Building a helical minibinder against AsnC: matching side chains to a mixed greasy and charged surface

The chemical problem here is a surface that asks for several things at once. The target is the regulatory protein AsnC from Pseudomonadota, a transcription regulator of the Lrp/AsnC family. The patch of interest has greasy side chains sitting among acids, amides, threonines and a lysine, with exposed backbone nearby. A binder that is only greasy leaves the polar groups unsatisfied, and one that is only charged wastes the greasy ones. The structures and the binding outcomes below all come from a prediction model; nothing here was measured.

Target (AsnC): MKRLDLLDETDRQLISLLQVNARESIAELARKLGVARTTIIARIERLEKNETITGYTVKLGQNVLSSELNAYVGITVQPKSNQAVVVELERIPEIQLLCAVSGEFDYVAWVKAINPEQLDHLLNQIGNIDGVMKTTTSIVLARKIDRSAT

Starting binder, 91 residues: DRERREELVRILEVIWRRVRRMYRELRRRGRASRRMRREYRRLRRLFREFRRRLRGGRLTDAEFFAEIKRLIRRAFRLYAEFQRELRRRRQ

In silico complex, binder last:
Amino acid sequence: MKRLDLLDETDRQLISLLQVNARESIAELARKLGVARTTIIARIERLEKNETITGYTVKLGQNVLSSELNAYVGITVQPKSNQAVVVELERIPEIQLLCAVSGEFDYVAWVKAINPEQLDHLLNQIGNIDGVMKTTTSIVLARKIDRSAT
Amino acid sequence: DRERREELVRILEVIWRRVRRMYRELRRRGRASRRMRREYRRLRRLFREFRRRLRGGRLTDAEFFAEIKRLIRRAFRLYAEFQRELRRRRQ
């Protein structure tokens, strides 16, 4: 595992540019970073060979993605029920990400549902887990910036 | 974008039906507080007004998203509150 803070500044900037647009030309990368094209080529090859860059992917438009619905669910849990609740949440495959967080909630879950009826069932299921005190659901209305996997 | 707006309306309608069902159950058990009844009736009025405007008027995308966001937030707040109240007798 490589830490980004162990890369030089040019490598970090190059990675950032590629994360925004992996198809940006070598010429544009060189111009934006103020280095020679051969330097960009060599740096990319090294980052790939040493597995700092392990691959590239595509981001799909909302009109191409399935009709899946995305929601973020804040979960507040009774004291001493945290582990039991996490075990139950792990059994729900529609939860794509579960984070323990500081602040108002104990956890935030990213949930994907294929339709509104499944979303309703998932929210009901989560809210009925023993030890769950409160849930707060936010439906994703639009993705304003998306630099991660969907 | 008409398809996206229609999908959000479907989400609101599904959640609203659940809220209504839970409210009726709370009323049947005598567990719907004065505050819960007031909040439910307010949401019901707002939802009917929204549907009327949607059917009869021209809502810009900005107006639509502002109103649907407001309604969805209120609906989920009641959803969670009513669900928690119904659970108290089953623990």

On the target, one helix offers P116, E117, L119, D120, L123, N124, G127 and N128. Strands supply L69, K134, T135, T137 and I139, and L141 lies in a loop. The starting binder is helical and very rich in arginine. Each step below changes the running best, and a mutation is kept only if the prediction improves.

1. The first mutation is Y79→W, in the binder's helix 3. If the binder undergoes Y79→W, its complex with the target is predicted to form less readily. The running best stays the starting design. Neither version gives a pose clear enough to read contacts from, so the cause stays open. Tryptophan keeps an aromatic ring but is bulkier and loses the tyrosine hydroxyl, which may be what hurts.

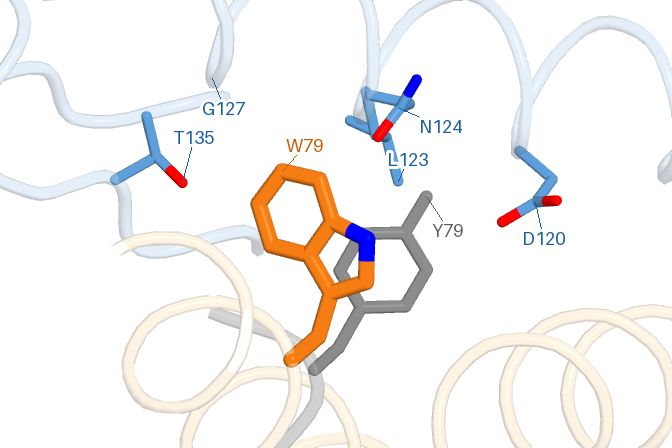
Y79→W, with the old side chain in gray, the new one in orange and target residues D120, L123, N124, G127 and T135 in blue. Dashes in these pictures mark polar contacts in a single prediction; the text counts only contacts that most of the models share.

2. Next is L8→A, in the binder's helix 1. All told, the L8→A variant is predicted to bind the target more weakly, and it is dropped. Again there is no reliable pose before or after, so no contact can be blamed. Alanine is much smaller than leucine, so a loss of greasy surface is a reasonable guess.

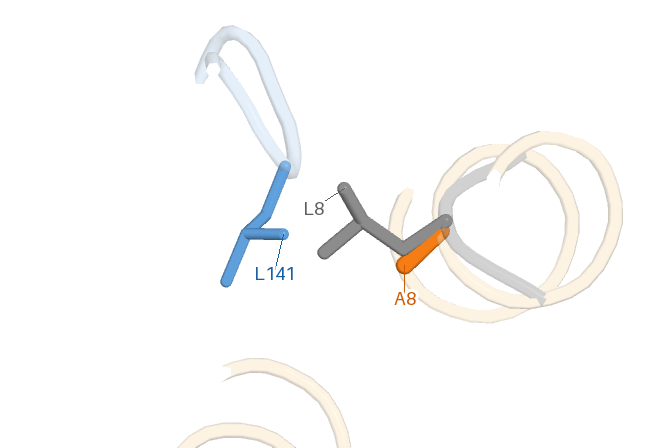
L8→A, shown with target residue L141.

3. Step 3 returns to helix 3 with Y79→N. The mutation likely makes the binder, relative to the running best, a looser binder in the model's estimate, so tyrosine stays. The contacts are unresolved on both sides of the change. Asparagine is polar but short and has no ring, so it may simply be too small to stand in for tyrosine.

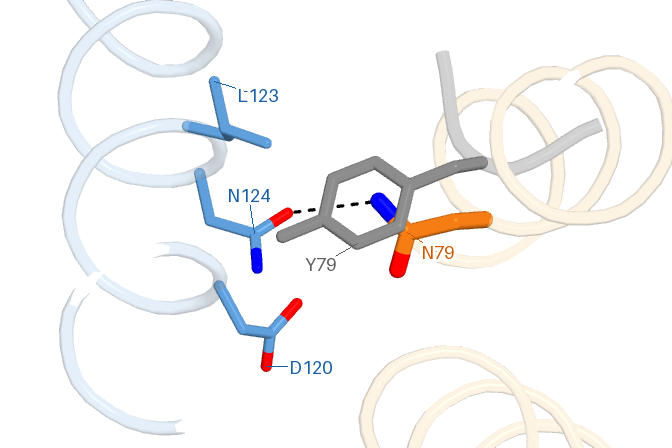
Y79→N, shown with target residues D120, L123 and N124.

4. Step 4 makes two changes in helix 3, K69→Y/R84→D. With K69→Y/R84→D, the predicted association of this binder with the target seems to hold: it comes out about the same, and the pair is not carried forward. One mutation trades a positive charge for an aromatic ring, and the other turns a positive charge negative. Without a trustworthy pose, nobody can say whether both are harmless or whether they offset each other.

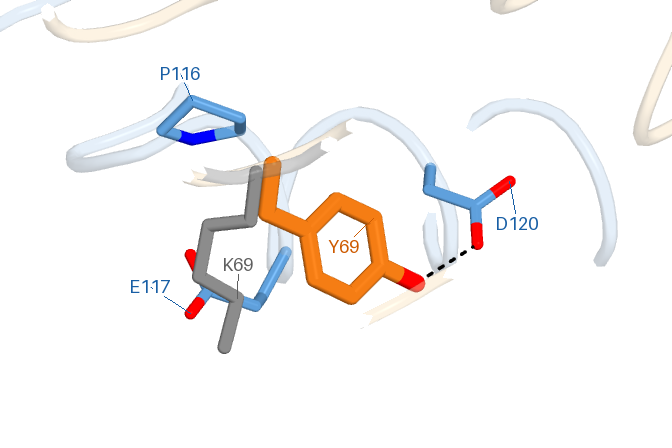
K69→Y from the double mutant, shown with target residues P116, E117 and D120.

5. Step 5 is R10→G, in helix 1. Against the running best, R10→G is predicted to leave the binder a poorer binder, and arginine is retained. There are still no dependable contacts to compare. Glycine removes the whole side chain, positive charge included, and that loss may matter next to a target surface that carries acids.

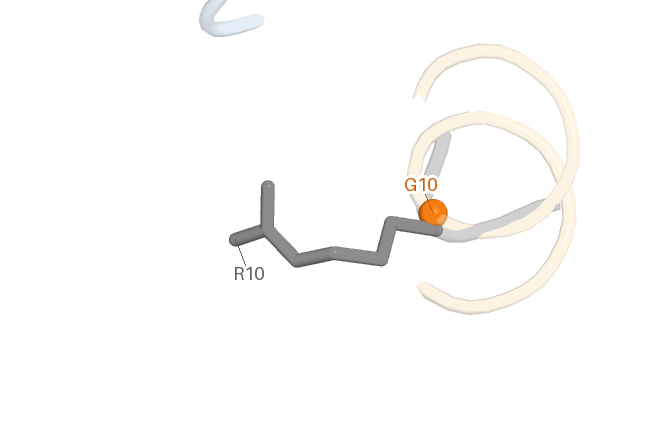
R10→G, with no target residue close enough to be drawn.

6. Step 6 is R87→K, in helix 3. Within the binder, the R87→K change is predicted to increase its affinity for the target, and it becomes the new running best. Arginine had no confident placement. With lysine the complex resolves: K87 hydrogen-bonds to the target backbone at G127, I129 and V132 and packs against N128. The positive charge is the same in both, so the smaller size of lysine may be what suits this stretch of backbone.

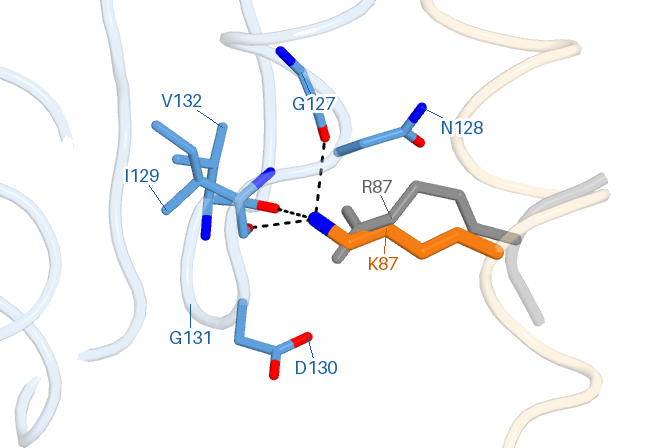
R87→K, shown with target residues G127, N128, I129, D130, G131 and V132.

7. Step 7 is I72→L, also in helix 3, on top of K87. If the binder undergoes I72→L, its complex with the target is predicted to form more readily, so L72 is kept. The contacts don't explain this. I72 only grazes target I139, and L72 has no lasting contact with the target at all. The two side chains are equally greasy and differ only in shape, so the benefit may be indirect.

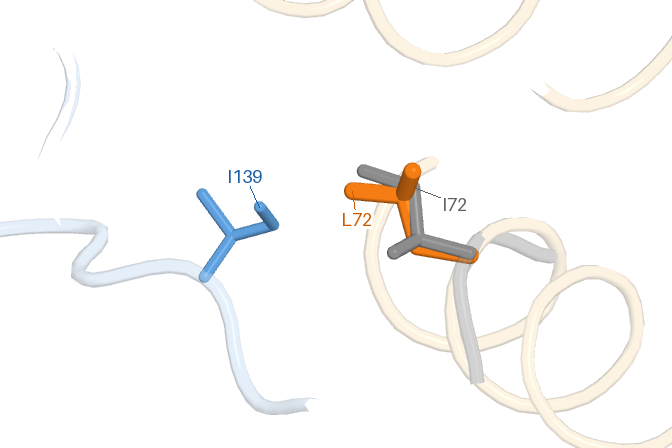
I72→L, shown with target residue I139.

8. Step 8 tries the same swap in helix 1, I15→L. All told, the I15→L variant is predicted to bind the target much more weakly, and I15 stays. I15 packs against target D120, while L15 makes no stable contact. L72 picks up packing on I139, which evidently doesn't compensate. As size and greasiness barely change, side-chain shape is the likely issue, though one lost contact seems a thin explanation for so large a drop.

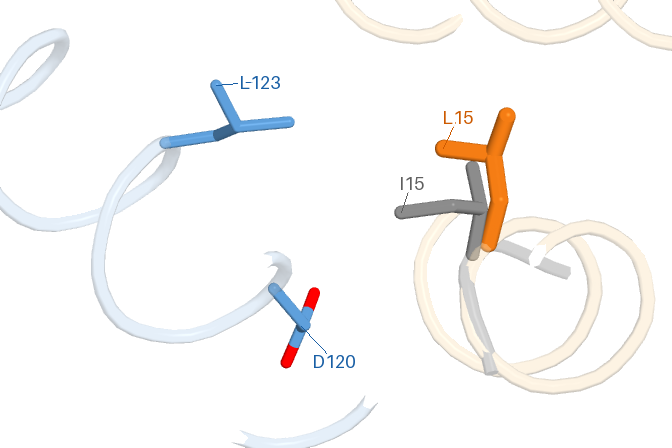
I15→L, shown with target residues D120 and L123.

9. Step 9 combines two helix 3 mutations, Y79→Q/Q83→M. Together they likely make the binder, relative to the running best, neither tighter nor looser by prediction, and they are not adopted. Y79 hydrogen-bonds to D120 and to the backbone of D120 and N124, and packs on L123; Q79 hydrogen-bonds to the T135 backbone instead. Q83 hydrogen-bonds to N124 and its backbone and packs on G127, whereas M83 only packs, on G127, K134 and T135. Elsewhere, binder R18 gains hydrogen bonds to the backbone of D120 and L123 and packing on L123, but gives up packing on D120 and N124, and L8 leaves L141. Gains and losses may roughly cancel, and neither mutation can be judged alone.

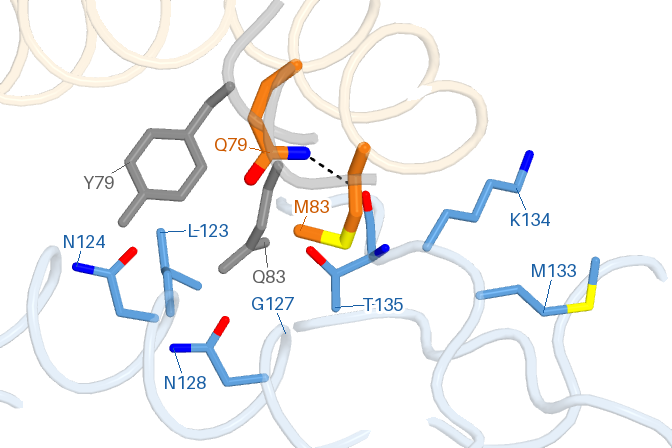
Y79→Q/Q83→M, shown with target residues L123, N124, G127, N128, M133, K134 and T135.

10. Step 10 is F76→Y, in helix 3. With F76→Y, the association of this binder with the target seems to deteriorate in the prediction, and phenylalanine remains. Both rings pack on L123, T137 and I139. The variant even gains packing of L72 on I139 and a hydrogen bond from Y79 to N124. The contact list therefore doesn't show the harm. One inference is that the added hydroxyl is poorly placed between L123 and I139, which are both greasy.

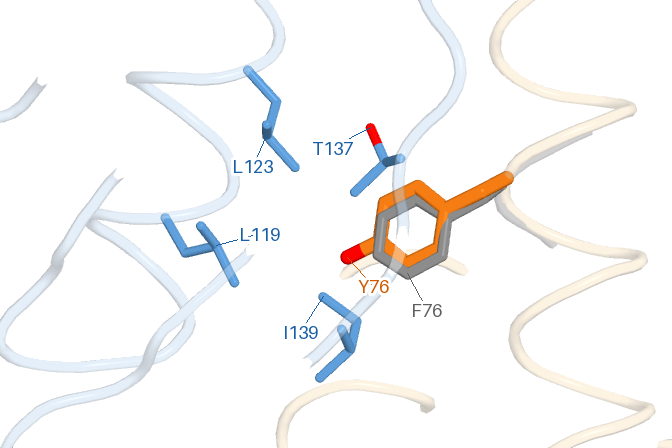
F76→Y on the running best of this step, shown with target residues L119, L123, T137 and I139.

11. Step 11 pairs two helix 1 mutations, R4→F/E7→Q. Against the running best, R4→F/E7→Q is predicted to leave the binder a better binder, and both are carried forward. R4 hydrogen-bonds to the backbone of V140 and L141, while F4 packs on the L141 side chain. Position 7 packs on L69 either way, but glutamine has no charge. R10 gains packing on P116, and R18 loses its packing on D120. Greasy-on-greasy contact at L141 may help, but the two mutations were not separated.

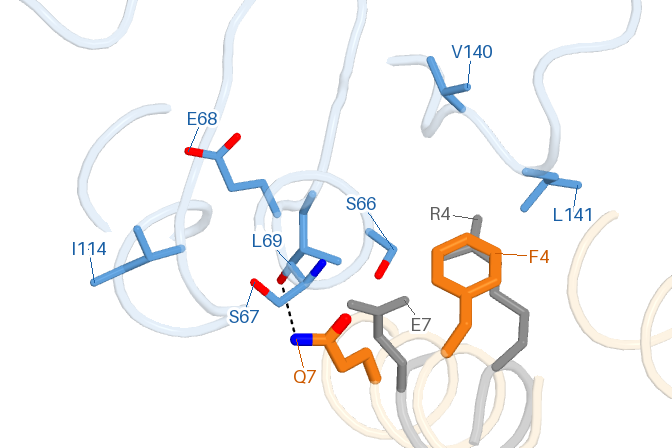
R4→F/E7→Q, shown with target residues S66, S67, E68, L69, I114, V140 and L141.

12. Step 12 is another helix 3 pair, F76→M/Q83→V. Within the binder, the F76→M/Q83→V change is predicted to decrease its affinity for the target sharply, and it is rejected. Before it, F76 packs on L123, T137 and I139, while Q83 packs on K134 and hydrogen-bonds to T135 and its backbone. Afterwards the pose is no longer reliable, so no new contacts can be quoted. Valine's side chain cannot hydrogen-bond, which may cost the link to T135, but the pair doesn't reveal which mutation does more damage.

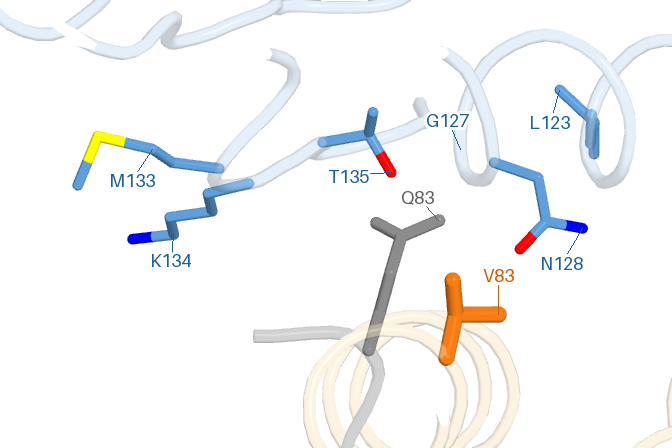
Q83→V from the double mutant, shown with target residues L123, G127, N128, M133, K134 and T135.

13. Step 13 repeats F76→Y, now with F4 and Q7 present. If the binder undergoes F76→Y, its complex with the target is predicted to form less readily, so F76 stays. The ring still packs on L123, T137 and I139. R18 gains packing on D120 and a hydrogen bond to N124, and Y79 also bonds to N124. Q83, however, loses its packing on K134 and its hydrogen bonds to T135 and the T135 backbone. The extra polar group again looks like a poor match for this spot.

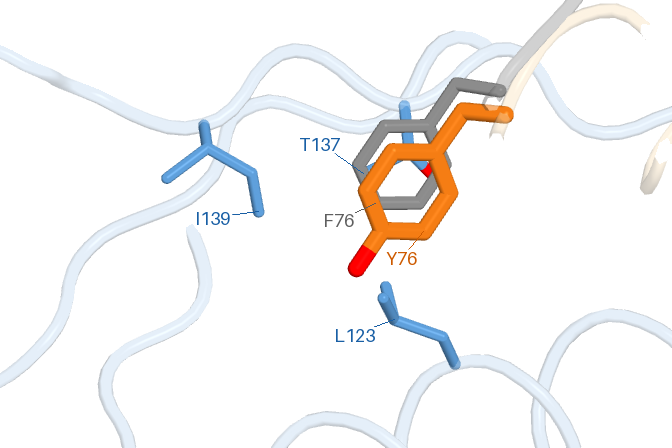
F76→Y on the binder carrying F4 and Q7, shown with target residues L123, T137 and I139.

14. Step 14 is A80→L, in helix 3. All told, the A80→L variant is predicted to bind the target far more weakly, and alanine is kept. A80 lies lightly against the strand residues K134, T135 and T136. With leucine the confident pose disappears. The likely reason is bulk: a much larger side chain where helix and strand already sit close.

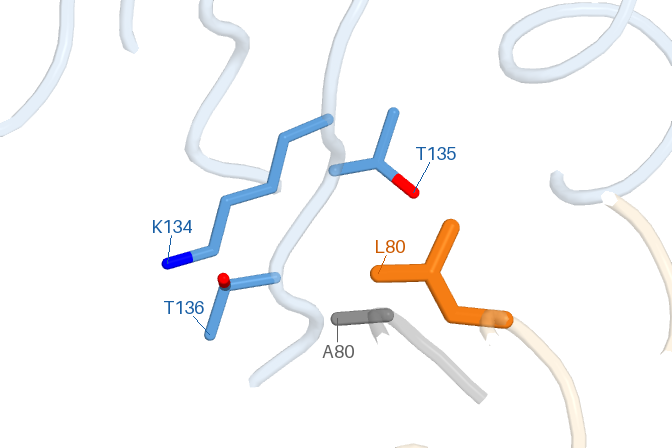
A80→L, shown with target residues K134, T135 and T136.

15. Step 15 is V14→L, in helix 1. V14→L likely makes the binder, relative to the running best, a tighter binder according to the model, and it is carried forward. V14 packs on P116 and D120; L14 keeps both and adds E117. Around it, F4 gains packing on L69, Q7 on P116, and I11 trades L69 for D120. K87 loses its hydrogen bond to the I129 backbone. The longer side chain probably covers more of the target helix.

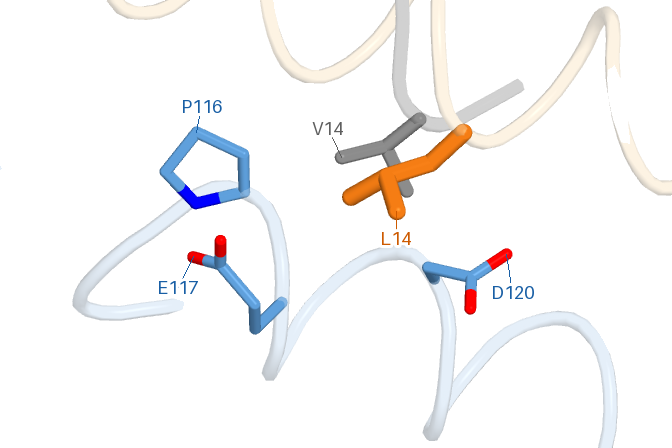
V14→L, shown with target residues P116, E117 and D120.

16. Step 16 is A80→G, in helix 3. With A80→G, the association of this binder with the target seems to hold in the prediction, about level with the running best, so A80 remains. Glycine still brushes K134 and T135 but no longer reaches T136. The backbone of R84 gains a hydrogen bond with the backbone of M133. Removing one small methyl group probably changes little here.

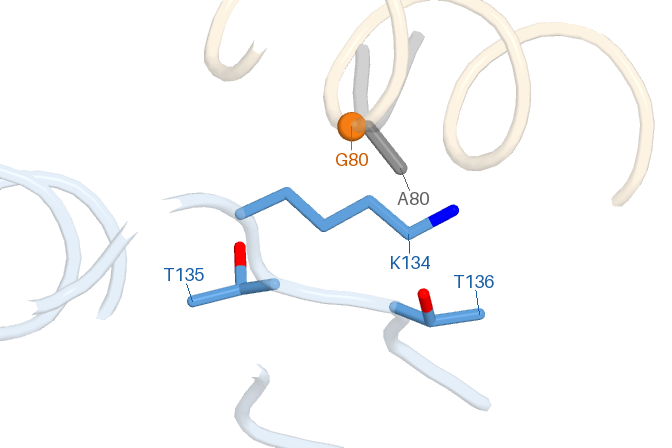
A80→G as a single mutation, shown with target residues K134, T135 and T136.

17. Step 17 adds a loop mutation to the previous one, R58→E/A80→G. Against the running best, R58→E/A80→G is predicted to leave the binder essentially unchanged, and the pair is not kept. Position 58 has no stable target contact as arginine or as glutamate. G80 and the R84 backbone behave just as in step 16. Since A80→G alone also came out level, the charge reversal at 58 seems to add little, probably because it lies away from the target.

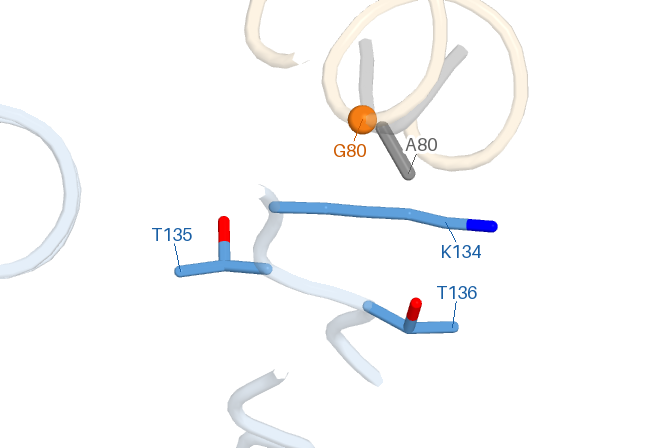
A80→G from the double mutant, shown with target residues K134, T135 and T136.

18. Step 18 is F76→Y once more, now with L14 in place. Within the binder, the F76→Y change is predicted to decrease its affinity for the target, and phenylalanine stays. The ring packs on L123, T137 and I139 in both versions, and I11 swaps D120 for L69. The contacts barely differ, so the hydroxyl remains the simplest suspect.

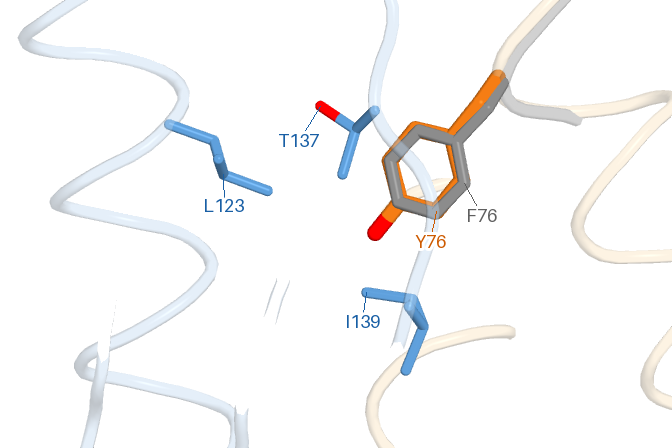
F76→Y on the binder carrying L14, shown with target residues L123, T137 and I139.

The best design overall is the one from step 15. It carries R87→K, I72→L, R4→F/E7→Q and V14→L, and is predicted to bind far better than the starting binder, with a confident interface.

Final binder: DREFREQLVRILELIWRRVRRMYRELRRRGRASRRMRREYRRLRRLFREFRRRLRGGRLTDAEFFAEIKRLLRRAFRLYAEFQRELKRRRQ

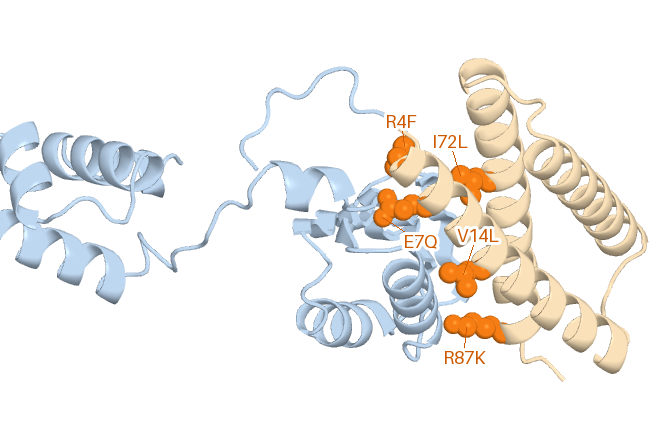
The whole final complex, with the target in pale blue, the binder in pale orange and the side chains that differ from the start as orange spheres.

What this target wants from a binder, as far as the predictions go, is two helices doing different jobs.

Helix 1 covers the target helix and the greasy residues near L69 and L141. F4 packs on L69 and L141, and L8 on L141. I11 and L14 lie along P116 and D120, with I11 also on L119 and L14 also on E117. The predictions favor greasy side chains here, and they are sensitive to shape: leucine beats valine at 14, yet leucine in place of isoleucine at 15 is strongly disfavored. Basic residues suit the acids, with R10 in a salt bridge to E117 and R18 in one to D120. Losing R10 is predicted to hurt; R18 was never varied. Q7 hydrogen-bonds to the S67 backbone, but its benefit can't be separated from that of F4.

Helix 3 covers the strands. Position 76 favors phenylalanine, since tyrosine is worse in three successive backgrounds. Q83 hydrogen-bonds to T135 and its backbone. Its replacement by valine was tried only alongside F76→M, and by methionine only alongside Y79→Q, so how much it matters is uncertain. Position 80 should stay small: alanine and glycine are level, and leucine is strongly disfavored. Lysine at 87 is preferred to arginine and reaches the backbone of G127 and V132. At 79, tryptophan and asparagine both look worse than tyrosine, though only in the early design without a clear pose. R84 sits near K134, a like charge, but its one side-chain swap came paired with K69→Y, so it offers no firm lesson.

The main things to avoid are bulk at 80, an added hydroxyl at 76, and treating leucine and isoleucine as interchangeable.